The target is riboflavin kinase from Meyerozyma guilliermondii.

Target sequence: MTSRPETKIPDEITSPYPIIGAGTIESGFGRGSAELGIPTANIPVTSELNKLETGIYYGWCRLVPRNQECAAKQRSDGKKVYFNNGTKLADDELETFPMAMSIGWNPFYNNETKTAEVHIIHKFRENFYGADLRYAVMGHIRPELNYTTKEALIADINKDIEITKDALSKPSYEKYRTKI

Starting nanobody sequence, numbered sequentially along the chain: QVQLVESGGGMVQPGGSLRLSCAASGFTFSKYAMAWVRRAPGKGPEWVSTINPSGNNAYYADSVKGRFTISRDNAKNTLYLQMNSLKPEDTALYYCARAGPDPGFLGSRLLEYWGQGTQVTVSS

The two are predicted to dock like this:
Amino acid sequence: MTSRPETKIPDEITSPYPIIGAGTIESGFGRGSAELGIPTANIPVTSELNKLETGIYYGWCRLVPRNQECAAKQRSDGKKVYFNNGTKLADDELETFPMAMSIGWNPFYNNETKTAEVHIIHKFRENFYGADLRYAVMGHIRPELNYTTKEALIADINKDIEITKDALSKPSYEKYRTKI
Amino acid sequence: QVQLVESGGGMVQPGGSLRLSCAASGFTFSKYAMAWVRRAPGKGPEWVSTINPSGNNAYYADSVKGRFTISRDNAKNTLYLQMNSLKPEDTALYYCARAGPDPGFLGSRLLEYWGQGTQVTVSS
């Protein structure tokens, strides 16, 4: 694919959406924040999410702090990451926000498992590894694409963010903000 | 260090065929998705095709679908591109590229570590 397909967002939510779920935020592969300046959070792929084709989806999410002992844990790349379980989140960071969710293939297993990666469209003060993420997946933006430059990748991610915000402002989608 | 060495390019008439090869070293070849990228004269890089680590799933740009076939031999650490029904528009420098080790980041695969390229010229 040499170009991004046109994204068409229906005015009314359509099957199979909403896909409502939750997951505890894991340490990811560390790539988004450090290399691209776009923070992401990884969550476990539920059976419902595993049914989705790979690609970019839009939806609602919110963070929920967990009453668990905070700890340093080792990330898959060997670095230590502090799991504060969302206990540093301020009241204004616990609201429901738009999110872009990526469903992708795990590079270490031959398409037997998928991954779920979320960009929450809000600027957070600190990390929230170990917090719970409550989410509603509301629709599809585009398939996975291959990029030859970081600049092209970042431009498309920014377009995904704008599409997400625009789609969720429609009445059919906005009413689900309070359902998670 | 990662090394990717392309070969098999050349001059061919429209309608002809070529098979490109890419010898890989310096990493565990079978653990990475691999891609072909091309650069036509005066143009930026264009993704052509990607194949998953096991070799059982392949993806193609619309401009080459049905004419090109990507494949890999993990025992020989070699990536291939069979190009059939070649057109003058396929004239380009063709690069072997390795995808990053991550699953797709926000629905995207960034192609890293490129070879030196092999020239394909299609002219009558």

All structures and binding effects here are computed rather than measured, and could be mistaken.

## Mutant 1: L106→K

Should I prioritize L106→K, in CDR3, when choosing which binders to make?

Result: No particular reason; predicted binding is about the same. Leucine packs against target I56 and I157. With lysine the pose shifts, and the side chain lies against target P107 and T115 and forms a salt bridge with E117. New polar contacts may offset the lost hydrophobic packing. The starting design remains the reference, the best design so far, on which each mutant is built and judged.

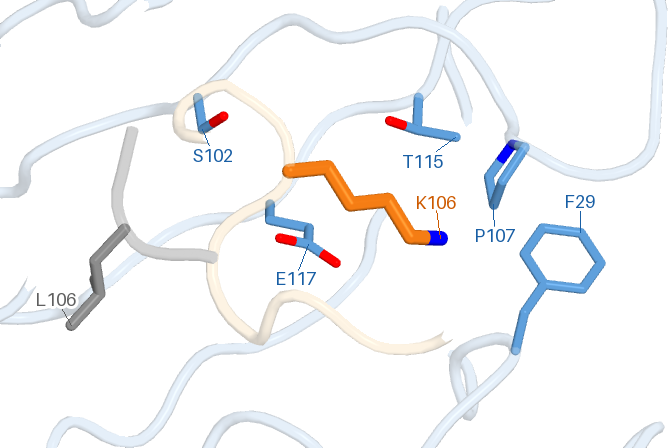
L106→K near target P107, T115 and E117, with the old binder overlaid on the new pose, the old side chain gray, the new orange and target residues blue. Throughout, dashed lines are the polar contacts of just the one model drawn; the description keeps to bonds found in a majority of the models.

## Mutant 2: F105→E

How does F105→E, in CDR3, affect the thermodynamic favourability of binding?

Result: It is predicted to go down. Phenylalanine rests against target T40 and I157, whereas the mutant cannot be placed reliably. A charged group probably suits this largely nonpolar spot poorly.

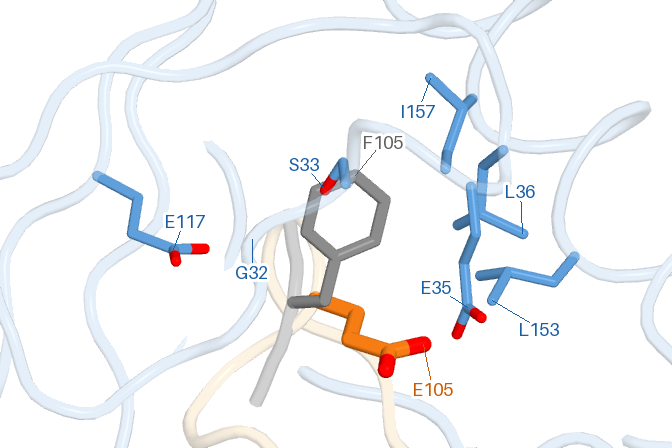
F105→E near target L36, E117 and I157.

## Mutant 3: S108→L

Is S108→L, in CDR3, harmful or helpful?

Result: Neither, by prediction. Serine hydrogen-bonds to target R142 and touches Y147. Leucine gives up that bond but extends the packing to target L145, L153 and I157, while salt bridges from binder R109 and E112 disappear. The gains and losses seem to cancel, and serine stays.

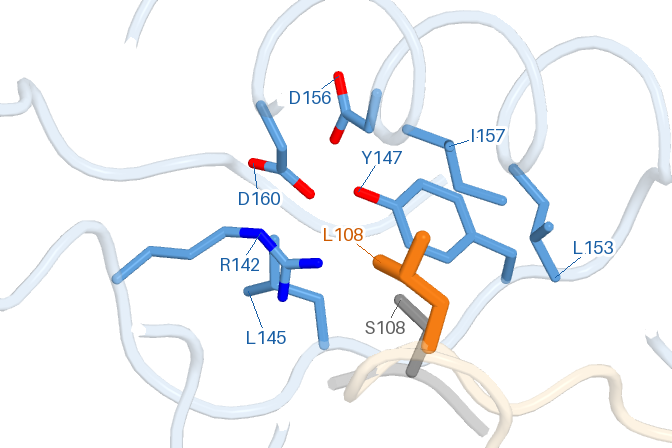
S108→L among target R142, L145, Y147 and L153.

## Mutant 4: T50→L

Would T50→L, in CDR2, be considered an affinity-maturing change?

Result: No, predicted affinity stays roughly flat. Threonine hydrogen-bonds to target N146, which leucine only grazes. New hydrogen bonds from nearby CDR2 residues to target N110 and N111 may compensate. The reference is unchanged.

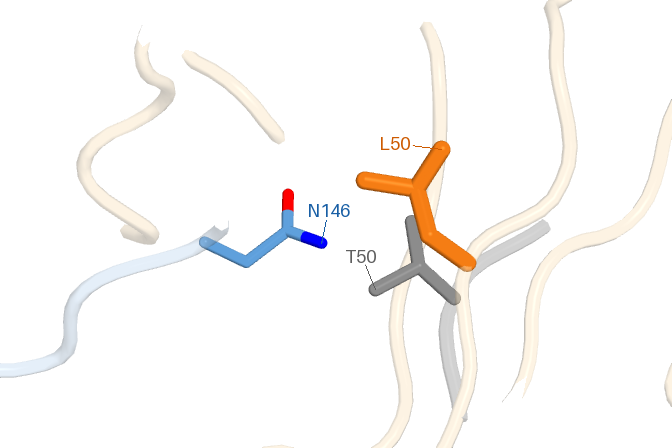
T50→L beside target N146.

## Mutant 5: E112→I

How does E112→I, in CDR3, rate: helps, hurts, or neutral?

Result: It hurts predicted binding. The binder's glutamate forms a salt bridge with target R31, though it also sits near the like-charged E35. Isoleucine cannot pair with arginine, which may explain the drop, but the mutant's pose is uncertain.

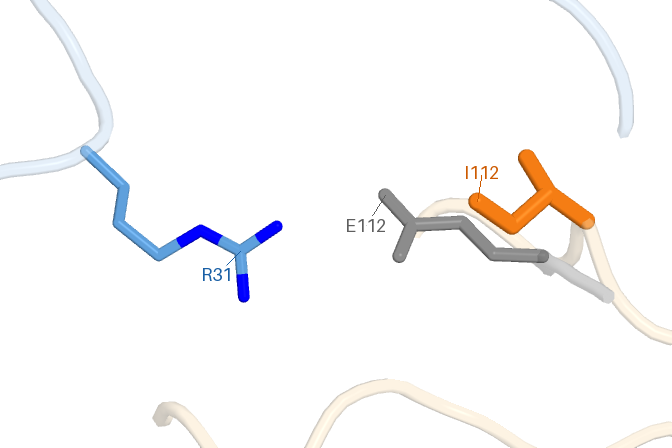
E112→I beside target R31.

## Mutant 6: P103→D

Is P103→D, in CDR3, deleterious to binding of the target?

Result: No; it is predicted to be advantageous, and this mutant becomes the reference. Proline packs against target F29, P107 and T115. Aspartate loses that packing and approaches the negative charge of target E117, so the contacts do not explain the gain.

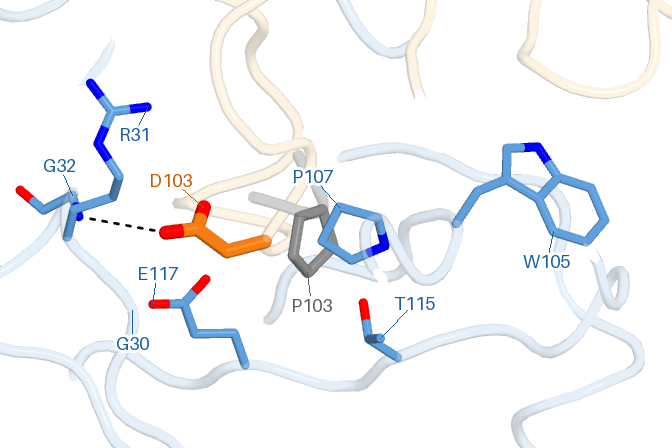
P103→D near target P107, T115 and E117.

## Mutant 7: L110→W

Should I prioritize L110→W, in CDR3, when choosing which binders to make?

Result: No, deprioritize it; predicted binding falls sharply. Leucine fits against target Y147, T149 and K150, while no dependable pose emerges with tryptophan. Its double ring may be too bulky for the space.

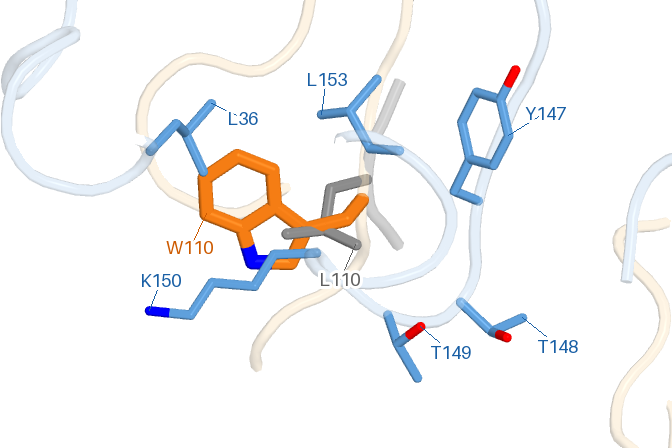
L110→W near target Y147, T149 and K150.

## Mutant 8: N57→R

How does N57→R, in CDR2, affect the thermodynamic favourability of binding?

Result: It goes up in the prediction, and the edit joins P103→D in the reference. Asparagine only brushes target W105. Arginine packs against that ring and hydrogen-bonds to the backbone of target N111. Its length and flat, charged tip probably suit this aromatic neighbour.

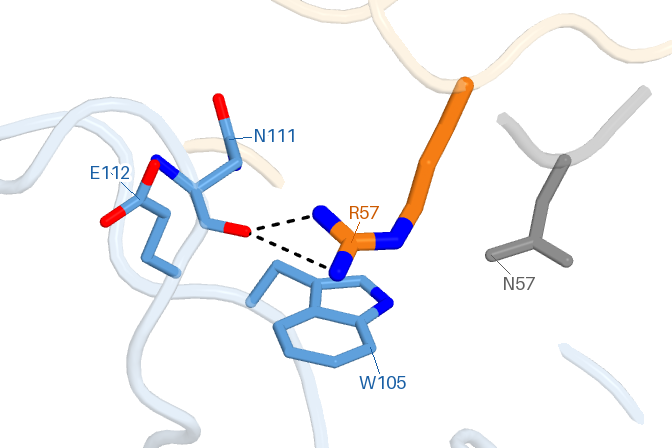
N57→R beside target W105 and N111.

## Mutant 9: D103→I

Is D103→I, in CDR3, harmful or helpful?

Result: Harmful, the prediction suggests. In the current reference, aspartate touches target P107. Isoleucine adds target F29 and F108, but binder F105 loses contact with target T40, and binder G107 loses its backbone hydrogen bond to target L145. Since proline also trails aspartate, extra hydrophobic packing here seems to bring no net benefit.

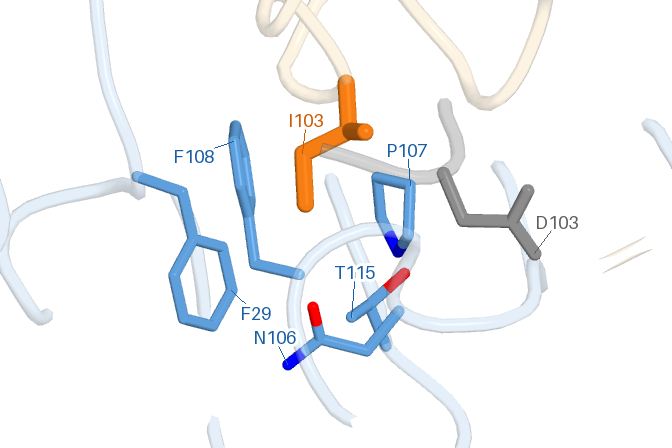
D103→I near target F29, P107 and F108, with the old binder overlaid on the new pose.

## Mutant 10: P101→E

Would P101→E, in CDR3, be considered an affinity-maturing change?

Result: Yes, it is predicted to mature affinity, and it enters the reference. Proline lies against target R31, whereas glutamate makes no lasting target contact. Binder D102 gains a hydrogen bond to the backbone of target G32, and binder D103 leaves target P107. The benefit may be indirect, with the loop settling differently once the rigid proline is gone.

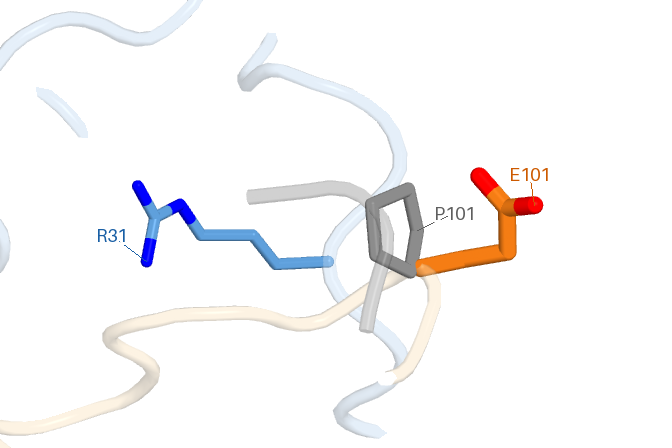
P101→E near target R31.

## Mutant 11: S54→G

How does S54→G, in CDR2, rate: helps, hurts, or neutral?

Result: Neutral for predicted binding, so serine stays. Serine scarcely reaches target N110, and glycine is just as marginal at target N111. Some contacts rearrange elsewhere, notably around target R31, but this side chain appears to contribute little.

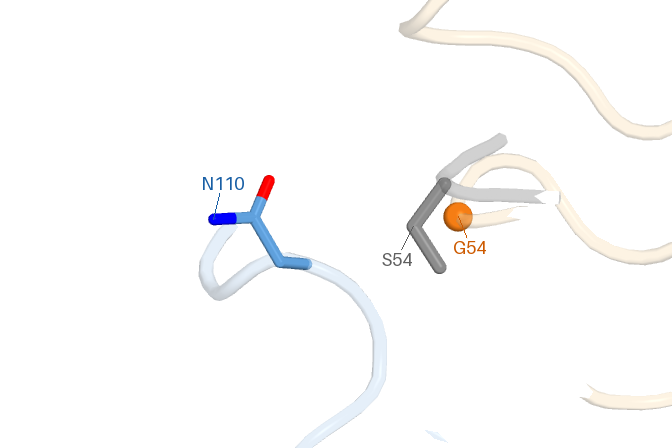
S54→G near target N110.

## Mutant 12: F105→L

Is F105→L, in CDR3, deleterious to binding of the target?

Result: Yes, it is predicted to be deleterious. Phenylalanine now nestles among target S33, L36, I38, T40 and I157. Leucine gains a hydrogen bond from its backbone to target E117 but loses S33 and I38, and binder R57 and D102 lose hydrogen bonds. With glutamate also faring worse, the pocket seems to prefer a large aromatic ring.

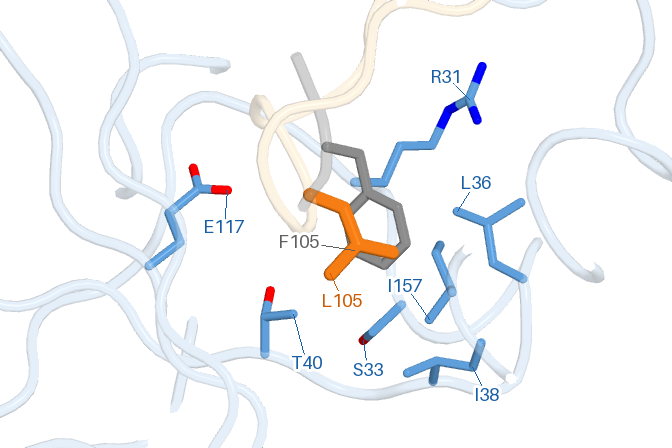
F105→L among target S33, L36, I38, T40 and I157.

## Mutant 13: G107→S

Should I prioritize G107→S, in CDR3, when choosing which binders to make?

Result: Yes, prioritize it; predicted binding rises, making this the new reference. Glycine's backbone hydrogen-bonds to target S102, R142 and L145. Serine keeps those bonds, adds side-chain bonds to target S102 and the G55 backbone, and packs against target G55, I56 and E144. Its small hydroxyl group apparently finds partners without displacing the loop.

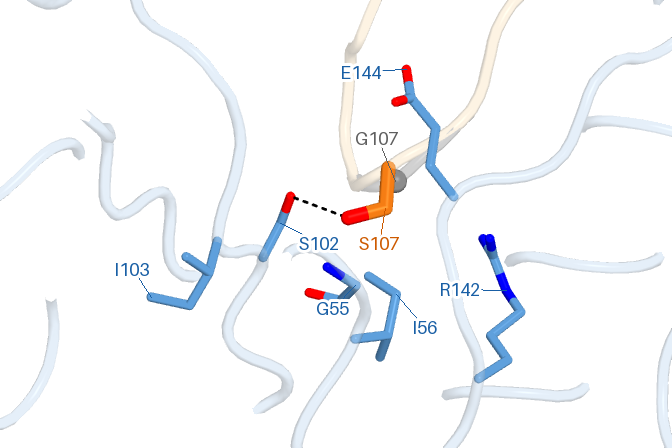
G107→S among target G55, I56, S102 and E144.

## Mutant 14: R109→Y

How does R109→Y, in CDR3, affect the thermodynamic favourability of binding?

Result: Computed favourability drops steeply. Arginine forms a salt bridge with target E144 and a hydrogen bond to N146. Tyrosine touches both and keeps the backbone bonds to target L145 and Y147, but makes neither polar side-chain interaction. Their loss is the likely cause.

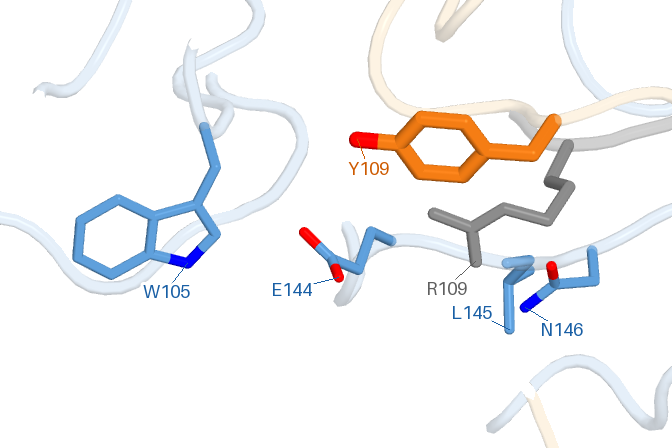
R109→Y beside target E144, L145 and N146.

## The final design

The best design carries N57→R/P101→E/P103→D/G107→S. It is predicted to bind far better than the start, with a confidently modelled interface.

Final sequence: QVQLVESGGGMVQPGGSLRLSCAASGFTFSKYAMAWVRRAPGKGPEWVSTINPSGNRAYYADSVKGRFTISRDNAKNTLYLQMNSLKPEDTALYYCARAGEDDGFLSSRLLEYWGQGTQVTVSS

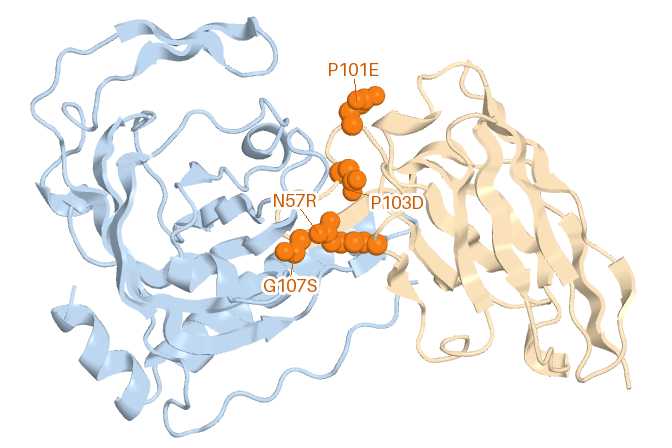
The final complex, with the target pale blue, the binder pale orange and side chains that differ from the start as orange spheres.

## What this target wants

The predictions favour an interface carried by binder residues 105–111, with backbone hydrogen bonds to the target strand at L145 and Y147. In that stretch they prefer an aromatic F105, a small, hydrogen-bonding S107, a positive R109 facing target E144, and a moderately sized, hydrophobic L110. Binder R57 adds support at target W105.

Acidic residues fare better than prolines at binder positions 101 and 103, for unclear reasons, while positions 50, 54, 106 and 108 tolerate the edits tried. The predictions argue against removing the binder's ring at 105, enlarging 110 to tryptophan, placing isoleucine at 103, or giving up the charge at 109. They also favour keeping binder E112, although its salt bridge is absent from the final model.